# Fitting a nanobody to the strand edge of SirA

An exposed strand edge poses a double chemical problem: its backbone needs hydrogen-bond partners, while the greasy and charged side chains around it need compatible neighbours. Here a nanobody meets such a site on the response regulator SirA from Shewanella. All structures and outcomes below are computed predictions, untested by experiment.

Target sequence: MTFIDLTAYRCPLALVKLKLALKGLDDMERAQISLADAGSRRDVPRFLTKAQYQIQELRNDEQMLVLAVVKTANA

Starting nanobody: QVQLVESGGGLVQAGGSLRLSCAASGFISDFLLPAWFRRAPGKEREFVAAINSVRGTTYYTDSVKGRFTISRDHAKNTVSLQMNSLRPEDTAVYYCARSPHGVVVDSEEDYDYWGQGTRVTVSA

Numbering is sequential along each chain and follows no antibody scheme. In the binder's CDR3 loop, V103 and V105 pair backbone to backbone with target D5 and F3, while binder F47, N52 and Y59 meet the same stretch. This design is the first running best.

## Round 1: V103R

Would ordering V103R give me a better binder? No, a far worse one is predicted. Binder V103 nestles against target L6, Y9 and K17, whereas the arginine variant has no reliably modelled position. A long, positive side chain probably fits poorly beside that lysine.

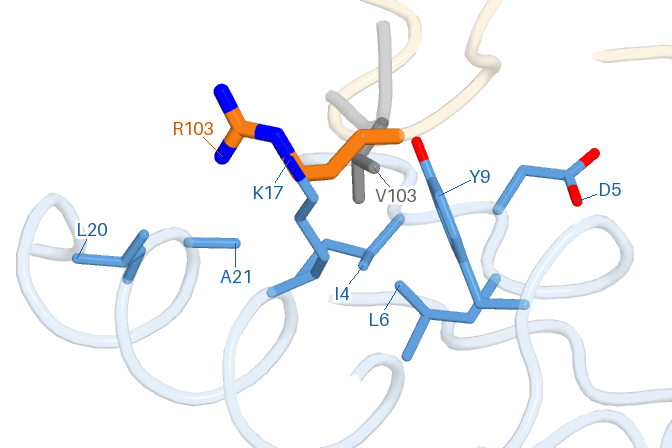
V103R near target L6, Y9 and K17, with the old side chain gray, the new one orange and target residues blue. In every panel, a dashed line is a polar contact in that particular model; a bond that most other predictions lack is treated as absent in the text.

## Round 2: Y59W/V103Y/V105W

What's the binding verdict on Y59W/V103Y/V105W? Unfavourable: much weaker predicted binding. The original residues cover target F3, D5 and L6, among others, and enlarging all three leaves no convincing complex. Crowding is plausible, but no single change can be blamed.

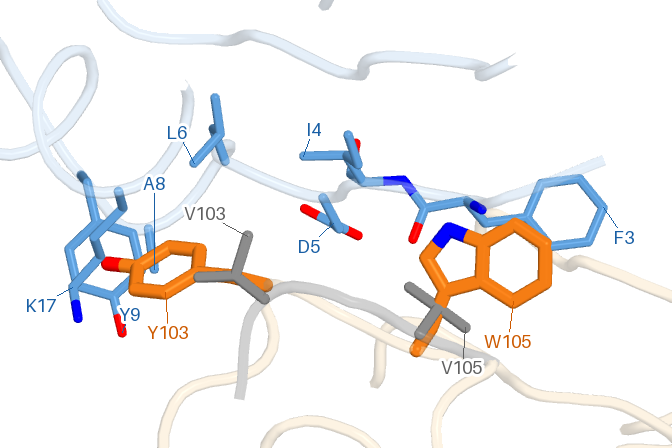
V103Y/V105W laid onto the earlier design's pose, near target F3, D5, Y9 and K17.

## Round 3: D106L

Is complex formation favoured or disfavoured by D106L? Strongly disfavoured, the prediction says. Binder D106 hydrogen-bonds to the backbone of target F3. Leucine's side chain cannot, which may explain why the variant finds no dependable placement.

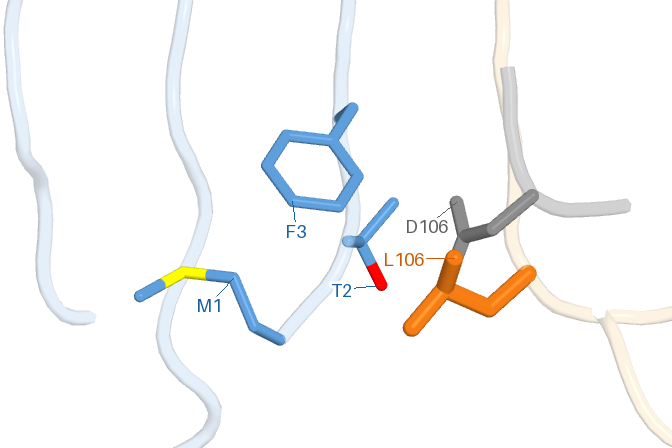
D106L beside target M1, T2 and F3.

## Round 4: D106N

Quick check on D106N: gain, loss, or wash? A large predicted gain. Asparagine hydrogen-bonds to the backbone of target M1 as well as F3, and binder H101 gains a backbone bond to target K17. Unlike aspartate, an amide can donate hydrogen bonds, which probably suits this exposed backbone. D106N is carried forward.

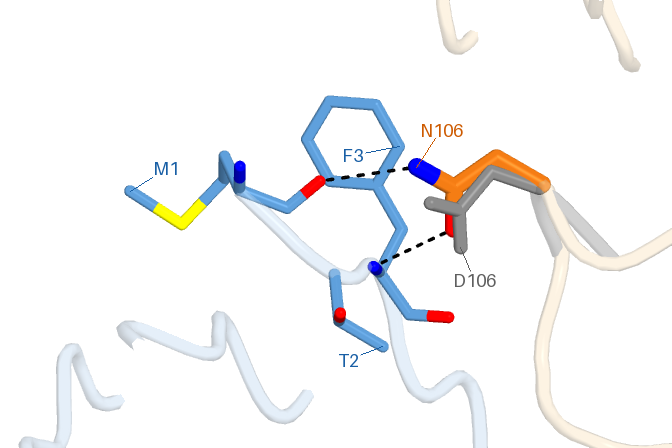
D106N beside target M1, T2 and F3.

## Round 5: V103E

Is the V103E variant stronger or weaker than the running best? Weaker, as modelled. Glutamate keeps valine's contacts and adds a hydrogen bond to target Y9 and a salt bridge to K17, though binder H101 loses its bond to that lysine. Partly burying a charge may cost more than these additions repay.

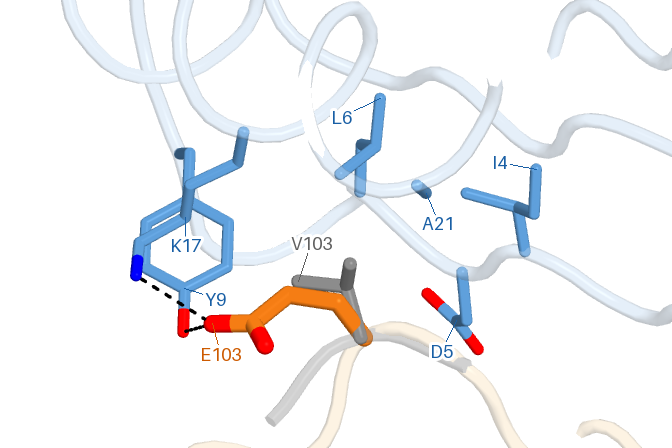
V103E near target L6, Y9 and K17.

## Round 6: P34D

Could you say whether P34D is favourable for binding? Yes, it is predicted to be. Neither residue at this CDR1 position steadily touches SirA, and binder H101 loses its bond to target K17, so the contacts do not explain the gain. P34D joins the running best.

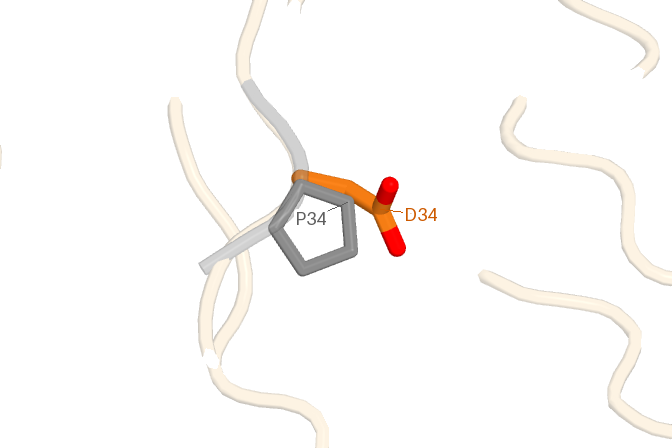
P34D, with no target residue close enough to draw.

## Round 7: N52R/V54L/N106I

Would ordering N52R/V54L/N106I give me a better binder? No, a much worse one is expected. In CDR2, arginine forms a salt bridge with target D5 but drops the bond to T7, while leucine reaches target A8. Isoleucine forfeits both bonds to the target backbone, and binder L32 and F47 lose their packing. The lost backbone bonds echo round 3, though their effect is not isolated.

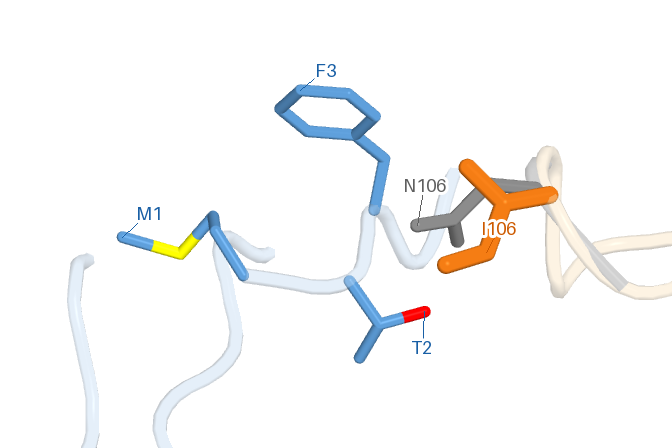
N106I beside target M1, T2 and F3.

## Round 8: Y59T

What's the binding verdict on Y59T? Unfavourable: weaker computed binding. This CDR2 tyrosine lies against target F3 and D5 and hydrogen-bonds to D5 and S34. Threonine keeps only the F3 contact, probably lacking the reach, and new contacts by its neighbours do not compensate.

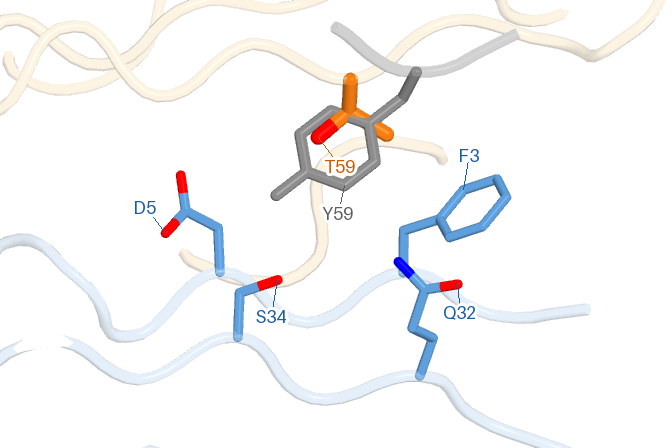
Y59T near target F3, D5 and S34.

## Round 9: V105Y

Is complex formation favoured or disfavoured by V105Y? Heavily disfavoured in the model. Tyrosine preserves the pairing with target F3 and reaches D5. Despite gains elsewhere, binder F47 and Y59 lose target F3, and binder V104 loses target A21, suggesting that the ring displaces its neighbours.

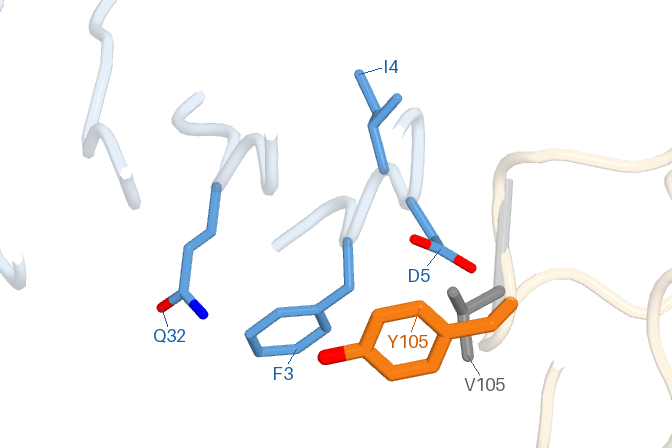
V105Y near target F3, I4 and D5.

## Round 10: V104N

Quick check on V104N: gain, loss, or wash? A predicted loss. Both side chains rest on A21 in a target helix, so contacts alone do not explain it. A polar amide may be a poorer partner for alanine's methyl group.

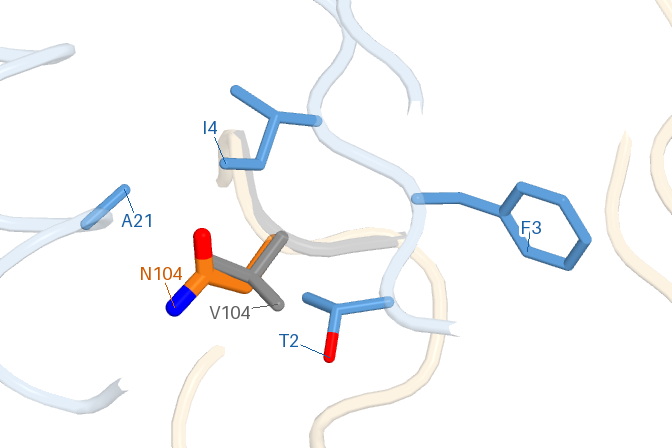
V104N near target I4 and A21.

## Round 11: R55V

Is the R55V variant stronger or weaker than the running best? Neither; it is predicted to be about on par. Arginine in CDR2 leans on target T7, whereas valine only grazes target M64, so the T7 contact seems to matter little. The running best keeps R55.

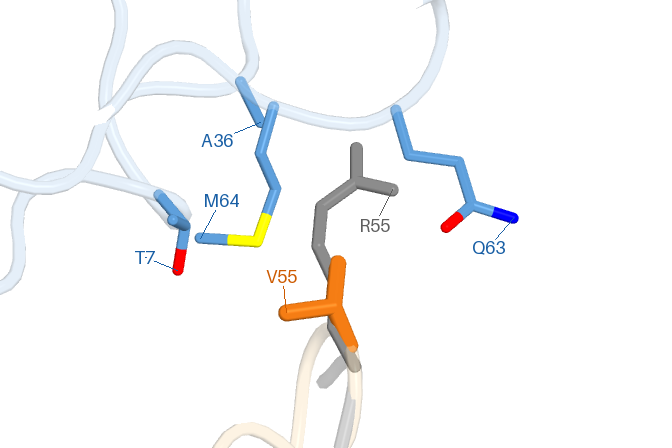
R55V near target T7 and M64.

## Round 12: N106Y

Could you say whether N106Y is favourable for binding? No, it is predicted to be highly unfavourable. Asparagine bonds to the backbone of target M1 and F3, while the tyrosine variant cannot be placed with confidence. A bulky ring presumably cannot reproduce that short-range geometry.

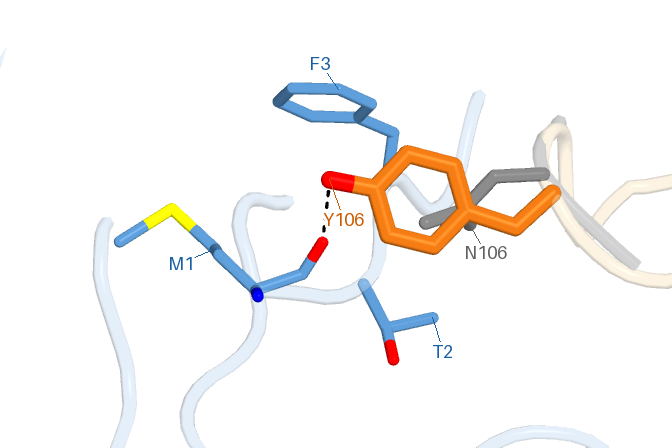
N106Y beside target M1, T2 and F3.

## Round 13: V103L

Would ordering V103L give me a better binder? No, a worse one, by prediction. Leucine keeps the backbone pairing but trades target Y9 for A21, which binder V104 stops touching. Even one extra carbon seems to upset the fit.

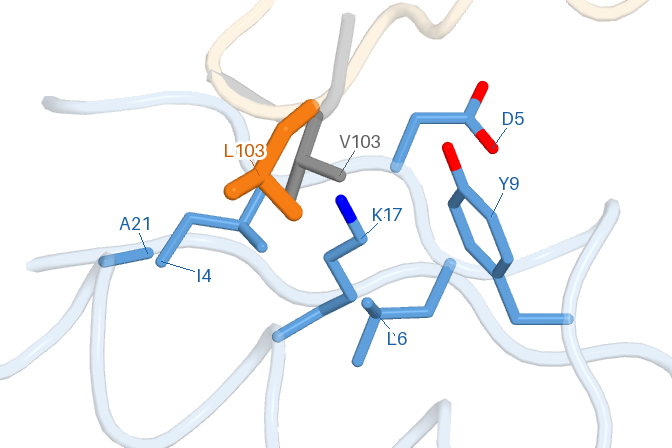
V103L near target Y9, K17 and A21.

## Round 14: V104M

What's the binding verdict on V104M? Unfavourable: weaker modelled binding. Methionine adds target T2 and I4 to the A21 contact, but binder V103 loses target K17. The longer, more flexible chain may disturb the loop's seating.

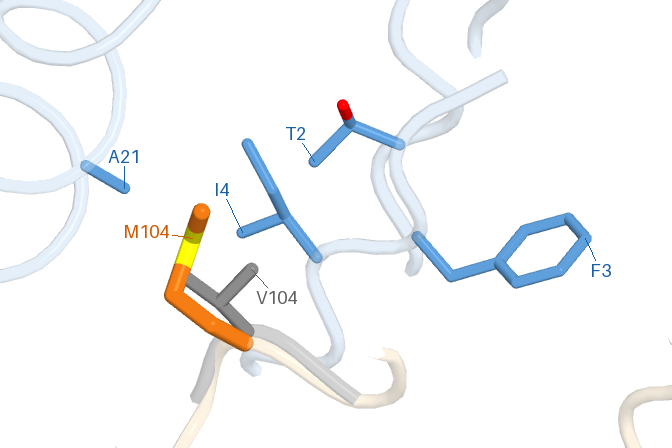
V104M near target T2, I4 and A21.

## Round 15: I28T/L32H/V54A

Is complex formation favoured or disfavoured by I28T/L32H/V54A? Favoured, the prediction says. In CDR1, L32 sits against target A8 and Y9; histidine keeps A8 and exchanges Y9 for packing and a hydrogen bond with D5. Binder positions 28 and 54 make no steady contact before or after. The new bond is a plausible cause, though it is not isolated. All three changes are carried forward.

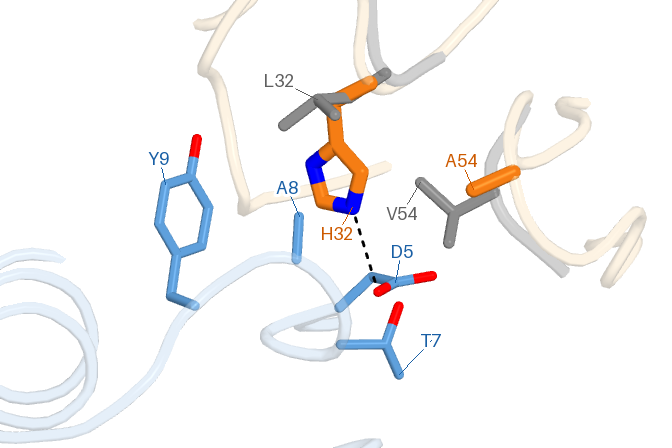
L32H/V54A near target D5, A8 and Y9.

## Round 16: L33K

Quick check on L33K: gain, loss, or wash? A computed loss. Either side chain only brushes target D5, but with lysine, neighbouring binder H32 loses its hold on target D5 and A8. The harm is probably indirect.

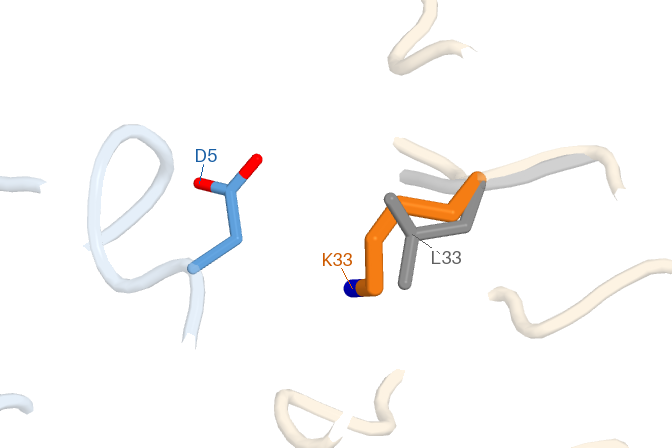
L33K near target D5.

## Round 17: P100L

Is the P100L variant stronger or weaker than the running best? Neither; predicted binding is about level. Both residues merely skim target Y9, suggesting that this CDR3 position is peripheral. Proline stays.

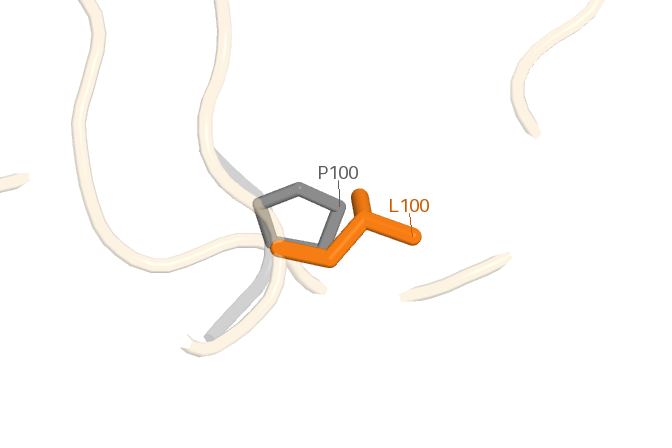
P100L, with no target residue close enough to draw.

## Round 18: L33K/V103A/N106H

Could you say whether L33K/V103A/N106H is favourable for binding? No, it is expected to be very unfavourable, and no trustworthy complex emerges. Alanine probably underfills the space by target L6 and Y9, and histidine may miss asparagine's bonds to the target backbone. L33K hurts on its own, but each change's share here is unknown.

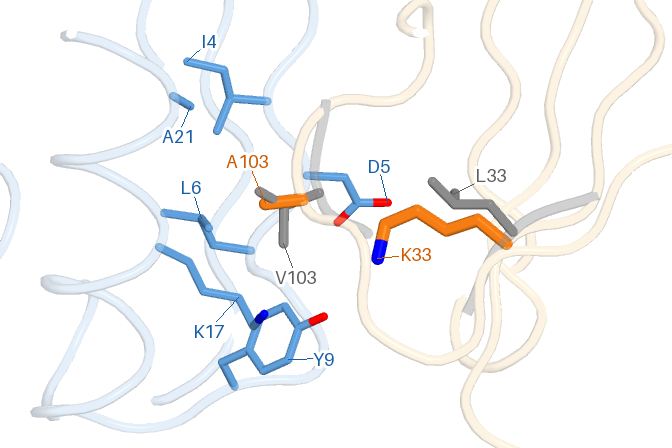
L33K/V103A near target D5, L6, Y9 and K17.

## Round 19: V103L

Would ordering V103L give me a better binder now that the design carries I28T/L32H/V54A? No, a far worse one is predicted. Leucine again swaps target Y9 for A21, and binder H32 also loses its bond and packing with target D5. That may explain the steeper penalty than in round 13.

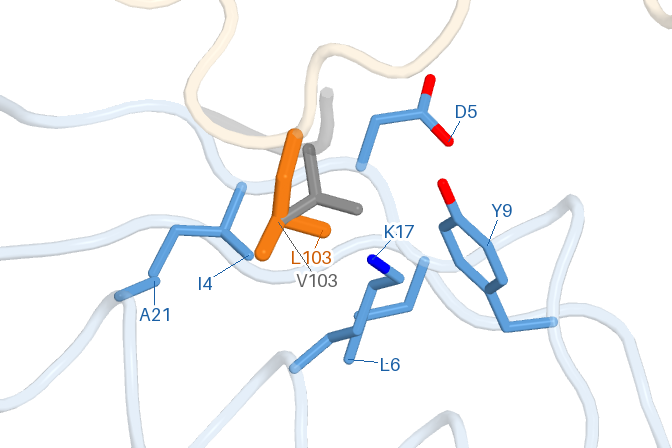
V103L near target D5, Y9 and A21.

## The final design

The overall best comes from round 15 and carries I28T/L32H/P34D/V54A/D106N. It is predicted to bind far better than the start, with a confidently modelled interface.

Final sequence: QVQLVESGGGLVQAGGSLRLSCAASGFTSDFHLDAWFRRAPGKEREFVAAINSARGTTYYTDSVKGRFTISRDHAKNTVSLQMNSLRPEDTAVYYCARSPHGVVVNSEEDYDYWGQGTRVTVSA

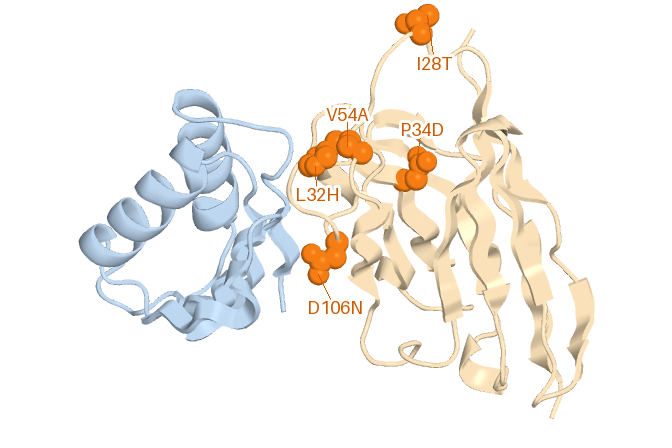
The final complex, with the target pale blue, the binder pale orange and side chains that differ from the start as orange spheres.

## What SirA wants from a binder

The predictions favour a CDR3 that pairs with the target backbone at F3 and D5, using compact, nonpolar side chains. Valine beats every alternative tried at binder positions 103, 104 and 105. At binder position 106 they favour asparagine, a small, neutral amide that bonds to the backbone of target M1 and F3.

Around this core, the binder's aromatic F47 and Y59 cover target F3, while its H32, N52 and Y59 offer hydrogen bonds to target D5. Binder D34 is also favoured, for reasons the contacts leave open.

The predictions argue against bulk or charge in the valine stretch, greasy or large residues at binder position 106, shortening binder Y59, and lysine at binder position 33. Extra contacts, even salt bridges, often fail to help when existing ones are lost.